# Worked problems in binder design: a minibinder against BppB from Borreliella

Target, BppB: MLISEIKQNNRSLRVEIQRWGCYFLCLHYYVSVFKKLEFTVFGINSAYYRFLGLGYIKSNCFIKNPCMILNYYGIRTSVRYESFGYFGAANEFEISEVKITGVNGSHFIATKEQEILYDSLDLKPRGKLFKLISKRIFKLK
Starting binder: MSLSEFKKAYEETANMIILGNLDGMTEEDYKEMMSTLNEAHRRGLLSSRKYSFASSRLKEAWREVQ

Structures and outcomes alike are computed, not measured: a model generates each interface, and the effect on binding is predicted by scoring it.

## Round 1: T13S

Q: The first template is the starting binder. Thr13 sits in the binder's helix 1 and has no steady contact with the target. The edit trims it to serine, a similar but slightly smaller polar residue. True or false: compared with the template, T13S changes predicted binding to the target very little.

A: False; predicted binding deteriorates, and by a large margin. The model no longer places the variant on the target with confidence, so there are no new contacts to read. The old contacts don't explain the drop either, since Thr13 had none. The template is unchanged.

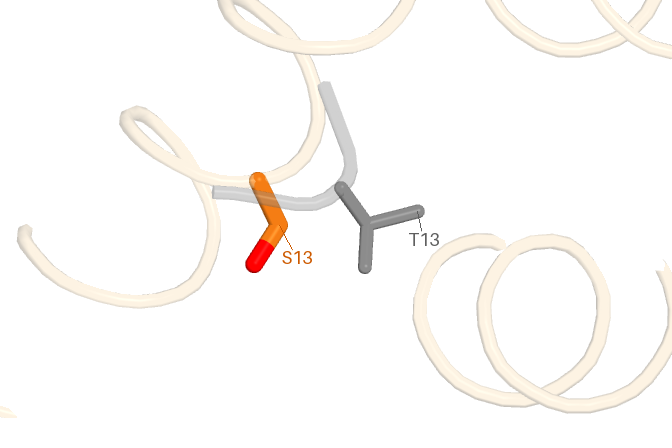
The T13S edit in close-up, with the old side chain in gray and the new one in orange; no target residue (these are drawn in blue) is close enough to appear. Only one of the repeated predictions is pictured each time, with dashes for its possible hydrogen bonds; the text counts only contacts that most of the models share.

## Round 2: I18E and E64G

Q: Two edits come together. Binder Ile18, in helix 1, packs against target Tyr81, and its backbone hydrogen-bonds to target Arg136. Binder Glu64, in helix 3, forms a salt bridge with target Lys99, and its side chain also hydrogen-bonds to the backbone of target Gly105. Should I18E with E64G be avoided?

A: Yes, predicted binding drops sharply, and the template stays. The variant has no reliable modelled pose. A likely reason is that one edit puts a charge where a greasy side chain met Tyr81, while the other removes the negative partner of Lys99. Made together, the two can't be ranked by blame.

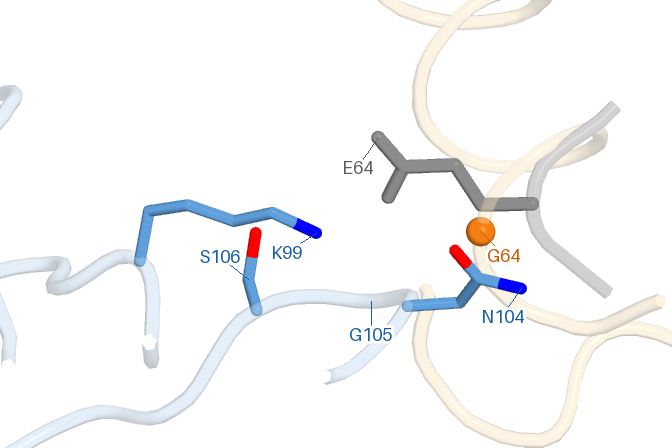
The E64G edit in close-up, with target residues Lys99, Asn104, Gly105 and Ser106.

## Round 3: L19E and M25Y

Q: Binder Leu19, in helix 1, packs on target Val79, Arg80, Tyr81 and Arg136, and its backbone hydrogen-bonds to target Tyr23 and Arg136. Binder Met25, in the loop after that helix, packs on target Phe62. Evaluate L19E with M25Y: better binder, worse binder, or equivalent?

A: Worse binder, by a wide predicted margin; the template carries on as before. The model finds no dependable placement for the pair. Glutamate probably gives up much of leucine's nonpolar packing, notably on Val79 and Tyr81. What the tyrosine at position 25 contributes can't be told from this round.

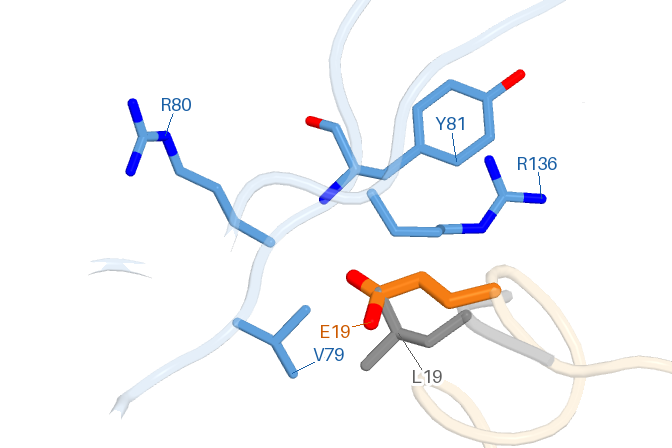
The L19E edit in close-up, laid onto the earlier design's pose, with target residues Val79, Arg80, Tyr81 and Arg136.

## Round 4: N21P

Q: Binder Asn21 lies in the loop that follows helix 1, where it packs on target Phe108. The edit replaces this polar side chain with proline, whose nonpolar ring also stiffens the backbone. Does N21P compromise recognition of the target?

A: No, predicted recognition improves, and the gain is large. N21P is carried forward into the template. Pro21 keeps the contact with target Phe108 and adds packing on target Tyr23 and Ile63. The likely reason is that a rigid, nonpolar ring suits this greasy, partly aromatic patch better than a polar amide does.

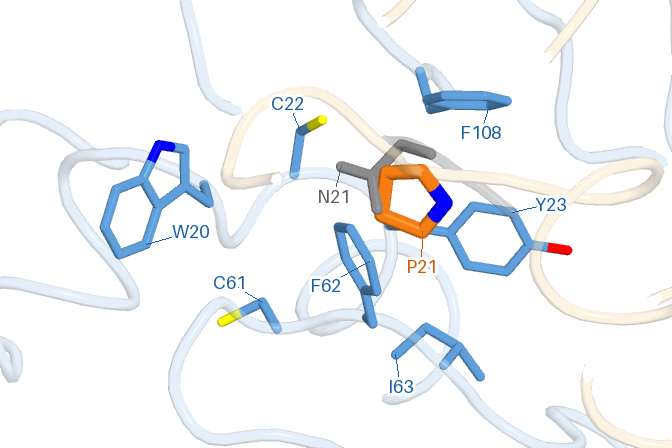
The N21P edit in close-up, with target residues Trp20, Cys22, Tyr23, Cys61, Phe62, Ile63 and Phe108.

## Round 5: S2T

Q: Binder Ser2 is near the start of the chain, in a loop, with no steady contact with the target. Threonine keeps the hydroxyl and adds a methyl group. Comment on whether S2T favours or disfavours binding to the target.

A: It does neither, as far as the prediction shows. Thr2 makes no steady target contact, just like Ser2. A small change away from the interface plausibly has little to act on. The template keeps Ser2.

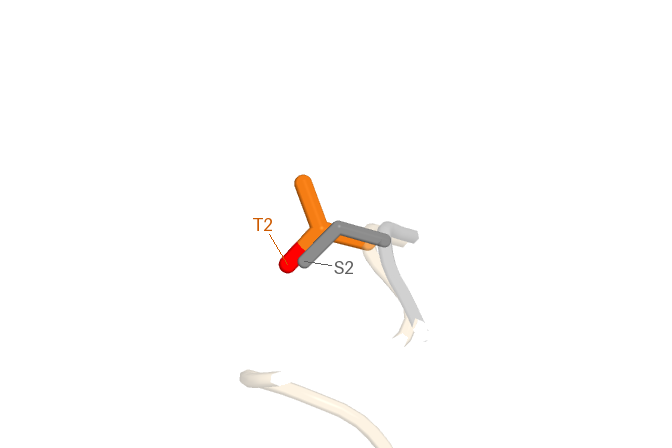
The S2T edit in close-up; no target residue is close enough to be drawn.

## Round 6: D29F and R57L

Q: Binder Asp29, in helix 2, forms a salt bridge with target Lys58, hydrogen-bonds to target Asn60 and packs on target Phe62. Binder Arg57, in helix 3, forms a salt bridge with target Glu97, though the like charge of target Arg136 is close by. Both become nonpolar. Explain whether the D29F, R57L variant gains or loses affinity for the target compared with the template.

A: It loses affinity, and the predicted loss is large. The template is kept. No confident pose remains from which to read contacts. Neither phenylalanine nor leucine can form a salt bridge, so Lys58 and Glu97 probably lose their charged partners. How the damage divides between the two edits is unknown.

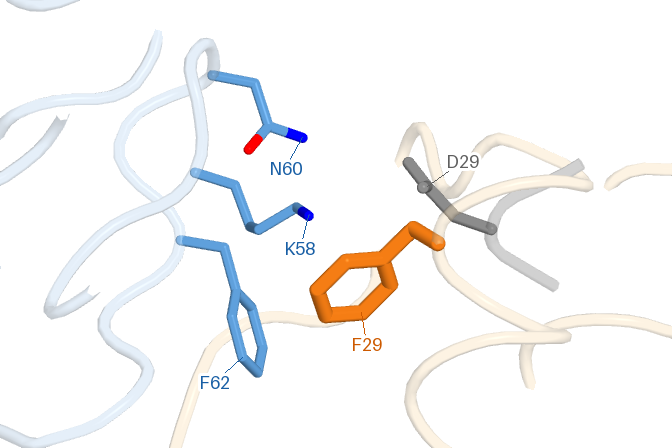
The D29F edit in close-up, with target residues Lys58, Asn60 and Phe62.

## Round 7: R57Q

Q: Here binder Arg57 changes alone. It has the salt bridge with target Glu97 and the nearby like charge of target Arg136. Glutamine is polar but uncharged. True or false: compared with the template, R57Q changes predicted binding to the target very little.

A: False; predicted binding deteriorates, plainly though not drastically. Gln57 has no steady contact with the target. The salt bridge with Glu97 seems to be worth more than any relief from easing the repulsion with Arg136. The template keeps Arg57.

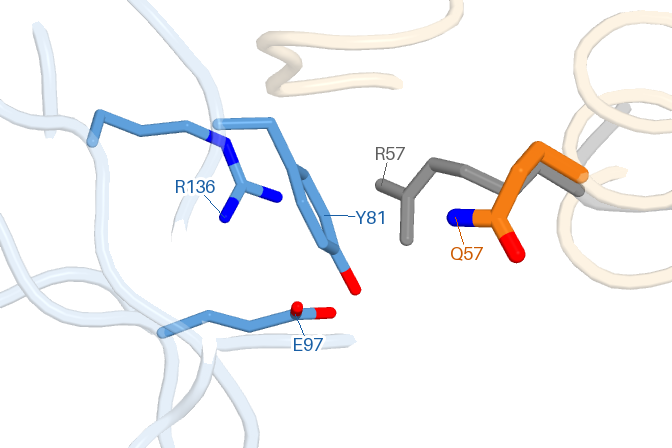
The R57Q edit in close-up, with target residues Tyr81, Glu97 and Arg136.

## Round 8: F53M

Q: Binder Phe53, in helix 3, packs against target Tyr81. Methionine is also nonpolar, but it is flexible and has no aromatic ring. Should F53M be avoided?

A: Yes, predicted binding drops a great deal, and Phe53 stays in the template. The model loses confidence in where the variant sits, so its contacts can't be compared. Since both residues are greasy, the likely loss is the flat aromatic ring facing Tyr81.

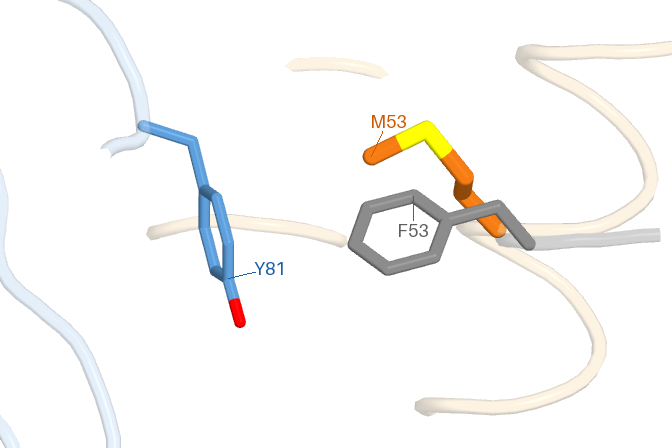
The F53M edit in close-up, laid onto the earlier design's pose, with target residue Tyr81.

## Round 9: P21N and V65I

Q: One edit returns binder position 21 from proline to asparagine. Pro21 packs on target Tyr23, Ile63 and Phe108. The other edit changes binder Val65, in helix 3, which has no steady target contact, to the slightly larger isoleucine. Evaluate P21N with V65I: better binder, worse binder, or equivalent?

A: Worse binder, with a large predicted loss; the template is unchanged. Asn21 still packs on Tyr23 and Phe108 but no longer on Ile63, and Ile65 touches nothing steadily. Elsewhere, binder Glu32 gains a salt bridge with target Lys58, while binder Glu64 stops packing on target Gly105. Round 4 tested the same swap at position 21 alone, in the other direction, so the loss of proline is the likelier cause.

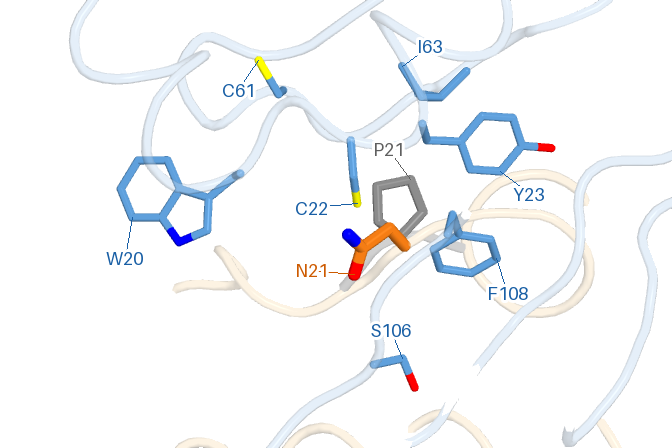
The P21N edit in close-up, with target residues Trp20, Cys22, Tyr23, Cys61, Ile63, Ser106 and Phe108.

## Round 10: P21V

Q: Binder Pro21 again, with its packing on target Tyr23, Ile63 and Phe108. Valine is nonpolar too, but it lacks the ring that ties proline's side chain to its backbone. Does P21V compromise recognition of the target?

A: Yes, predicted recognition is badly compromised, and the template keeps Pro21. The variant has no trustworthy pose. Greasiness alone is evidently not enough here in the model; proline's rigidity probably matters as well, which also fits the poor showing of asparagine.

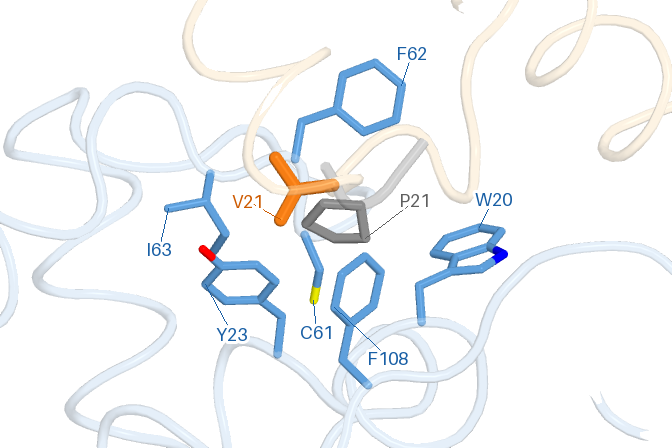
The P21V edit in close-up, laid onto the earlier design's pose, with target residues Trp20, Tyr23, Cys61, Phe62, Ile63 and Phe108.

## Round 11: E60Y

Q: Binder Glu60, in helix 3, lies at the edge of the interface, with only a marginal contact to target Lys99. The edit swaps its negative charge for a large aromatic ring. Comment on whether E60Y favours or disfavours binding to the target.

A: It does neither; the prediction is about level, and Glu60 stays in the template. Tyr60 has no steady target contact, and binder Glu64 loses its packing on target Gly105. The original contact was so slight that there was probably little to lose.

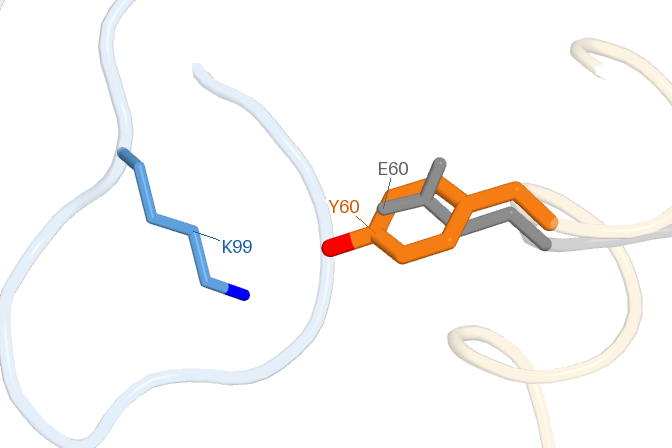
The E60Y edit in close-up, with target residue Lys99.

## Round 12: R57M and E64F

Q: Two charged residues of helix 3 become nonpolar. Binder Arg57 pairs with target Glu97, near target Arg136. Binder Glu64 pairs with target Lys99, and it also packs on target Gly105 and hydrogen-bonds to its backbone through the side chain. Explain whether the R57M, E64F variant gains or loses affinity for the target compared with the template.

A: It loses affinity, by a large predicted amount, so the template stands. The model offers no firm pose. Both salt bridges become impossible, which is a probable reason. R57Q alone was already predicted to be harmful, but the share due to E64F remains open.

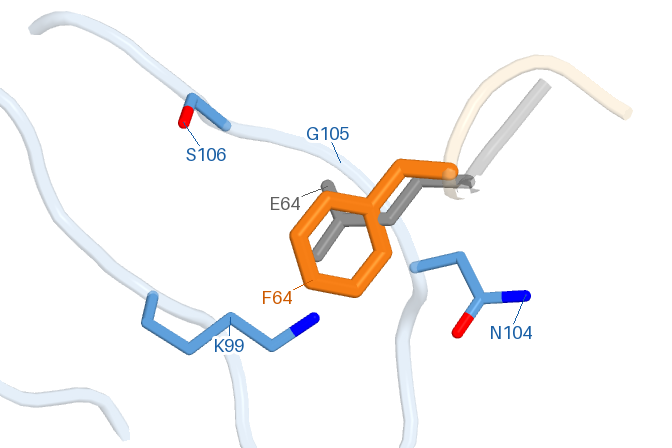
The E64F edit in close-up, with target residues Lys99, Asn104, Gly105 and Ser106.

## Round 13: G24Y and M33W

Q: Binder Gly24, in the loop after helix 1, hydrogen-bonds to target Asn60 through its backbone. Binder Met33, in helix 2, packs on target Phe62. Both are replaced by bulky aromatic residues. True or false: compared with the template, G24Y with M33W changes predicted binding to the target very little.

A: False; predicted binding deteriorates severely, and neither edit is kept. The pose is too uncertain to yield contacts. Two much larger side chains may simply not fit at this interface, but the pair doesn't show which one does the harm.

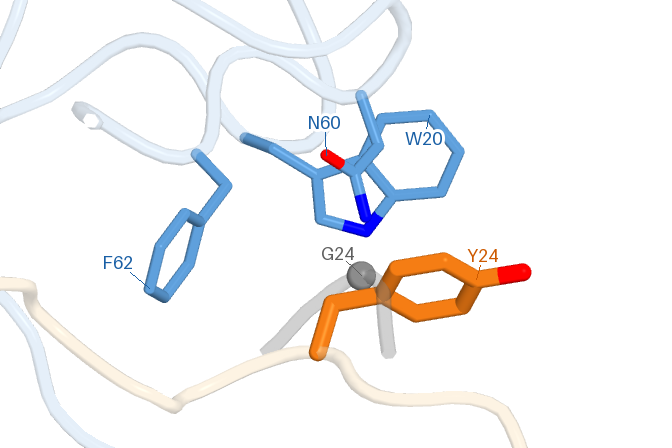
The G24Y edit in close-up, with target residues Trp20, Asn60 and Phe62.

## Round 14: S2T and D23N

Q: S2T returns, now with a partner. Binder Ser2 has no steady target contact. Binder Asp23, in the loop after helix 1, packs on target Gly105, and its side chain hydrogen-bonds to the backbone of target Ser106. Asparagine is about the same size as aspartate but carries no charge. Should S2T with D23N be avoided?

A: No, it boosts predicted binding, by a clear margin, and both edits enter the template. Asn23 keeps both of Asp23's contacts, and Thr2 still has none. The new contacts are in helix 1: binder Glu12 packs on target Lys64, binder Asn15 hydrogen-bonds to the backbone of Lys64 through its side chain, and binder Met16 packs on target Lys58. S2T alone was neutral, so D23N is the likelier source, though a joint effect can't be excluded. The contacts at position 23 don't explain the gain.

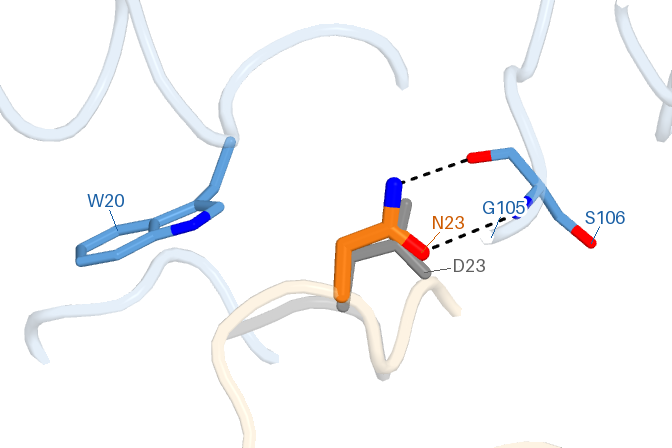
The D23N edit in close-up, with target residues Trp20, Gly105 and Ser106.

## Round 15: A14L

Q: Binder Ala14, in helix 1, has no steady contact with the target. Leucine is larger and greasier. Evaluate A14L: better binder, worse binder, or equivalent?

A: Equivalent, by prediction. Leu14 doesn't reach the target steadily either, so the extra nonpolar bulk probably finds nothing there to pack on. The template keeps Ala14.

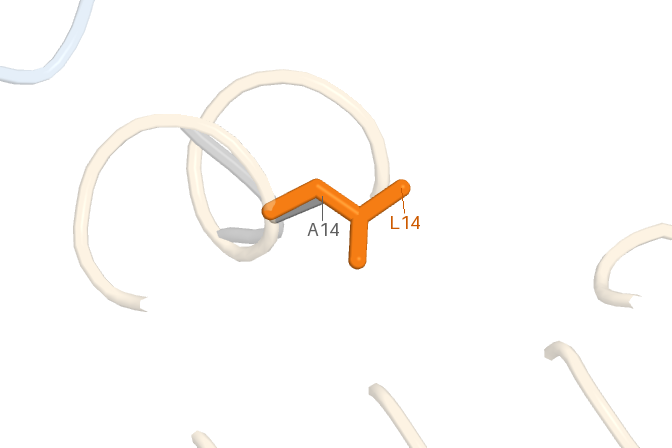
The A14L edit in close-up; no target residue is close enough to be drawn.

## Round 16: M33L

Q: Binder Met33, in helix 2, packs on target Phe62. Leucine is nonpolar and of similar size, but branched. Does M33L compromise recognition of the target?

A: No, predicted recognition is unaffected, and the template keeps Met33. Leu33 has only a marginal contact with Phe62. Binder Leu19 gains packing on target Tyr81, while the helix 1 contacts that appeared in round 14, from Glu12 and Asn15 to Lys64 and from Met16 to Lys58, disappear. One nonpolar residue standing in for another may explain the tolerance. The level result also suggests that those helix 1 contacts add little in the model.

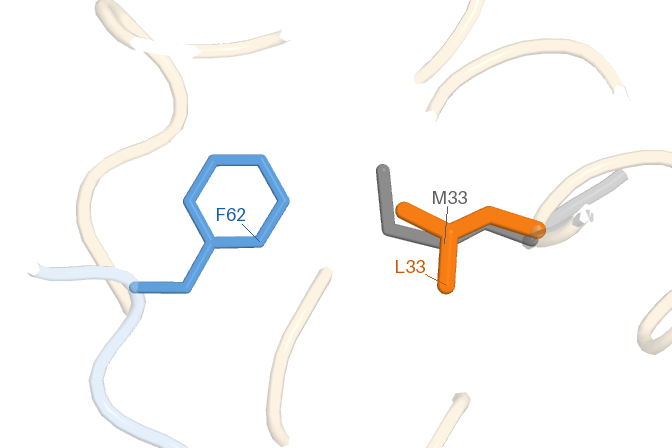
The M33L edit in close-up, with target residue Phe62.

## Round 17: A14L and S47G

Q: A14L is tried again, this time with an edit at binder Ser47, a loop residue. Neither Ala14 nor Ser47 touches the target steadily. Glycine removes serine's side chain altogether. Comment on whether A14L with S47G favours or disfavours binding to the target.

A: It does neither; predicted binding is about the same, and the template is unchanged. Leu14 and Gly47 both lack steady target contacts. With both positions away from the interface, a level result is unsurprising.

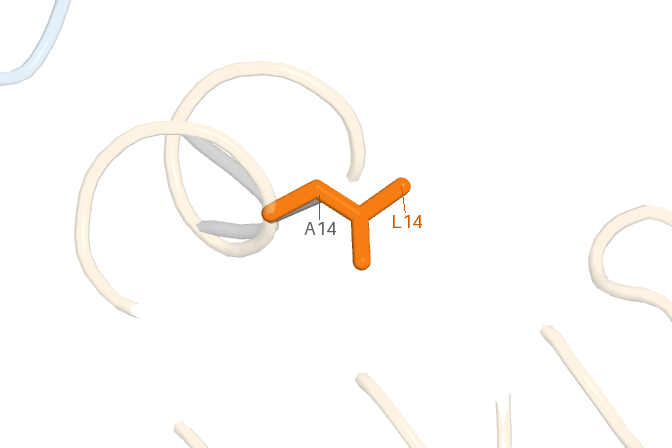
The A14L edit in close-up; no target residue is close enough to be drawn.

## Round 18: L19Y

Q: Binder Leu19, in helix 1, packs on target Val79, Arg80 and Arg136, and its backbone hydrogen-bonds to target Tyr23 and Arg136. Tyrosine is larger and aromatic, with a polar hydroxyl. Explain whether the L19Y variant gains or loses affinity for the target compared with the template.

A: It loses affinity, a plain predicted loss, and Leu19 stays. Tyr19 still packs on the same three residues, but its backbone keeps only the hydrogen bond to Tyr23, not the one to Arg136. Binder Pro21 also stops packing on target Ile63. The larger side chain probably disturbs its surroundings more than its ring helps.

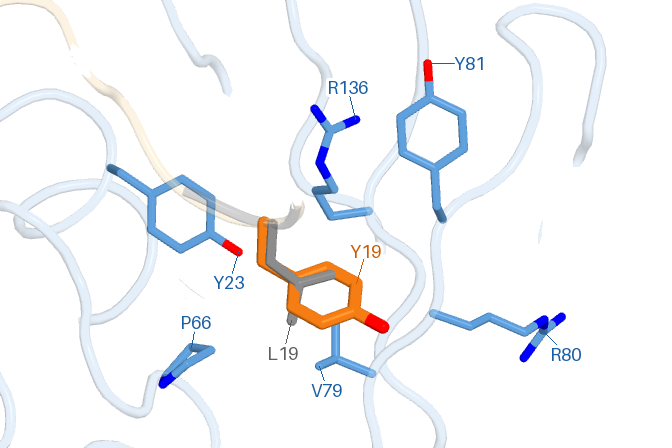
The L19Y edit in close-up, with target residues Tyr23, Pro66, Val79, Arg80, Tyr81 and Arg136.

## The final design

The overall best is the template from round 14, which carries S2T, N21P and D23N. It is predicted to bind far better than the starting binder.

Final binder: MTLSEFKKAYEETANMIILGPLNGMTEEDYKEMMSTLNEAHRRGLLSSRKYSFASSRLKEAWREVQ

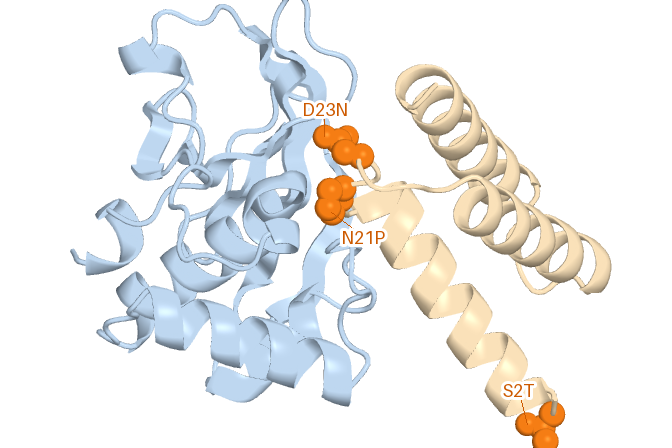
The whole final complex, with the target in pale blue, the binder in pale orange, and the side chains that differ from the start shown as orange spheres.

## What this target wants from a binder

The predictions favor proline at binder position 21, beside target Tyr23, Ile63 and Phe108. Both asparagine and valine do much worse there, so a nonpolar side chain alone doesn't suffice. Two positions along, asparagine is probably better than aspartate, although that gain came together with S2T.

Around target Val79, Tyr81 and Arg136, they favor leucine at position 19 and phenylalanine at position 53. Tyrosine at 19 and methionine at 53 both cost predicted binding. Ile18 belongs to the same greasy contact, but its only test was a paired one.

Charge matters at the rim. Arg57 should stay to face target Glu97, as the glutamine edit shows by itself. Asp29 facing target Lys58 and Glu64 facing target Lys99 look worth keeping, though each was only changed alongside another edit.

Against target Phe62, position 33 accepts methionine or leucine. Bulky aromatics at 24 and 33 together are best avoided.

Positions 2, 14 and 60 tolerate the edits tried, and offer little to gain. Distance from the target is no guarantee of safety, however: T13S is predicted to be very costly, for reasons the contacts don't reveal.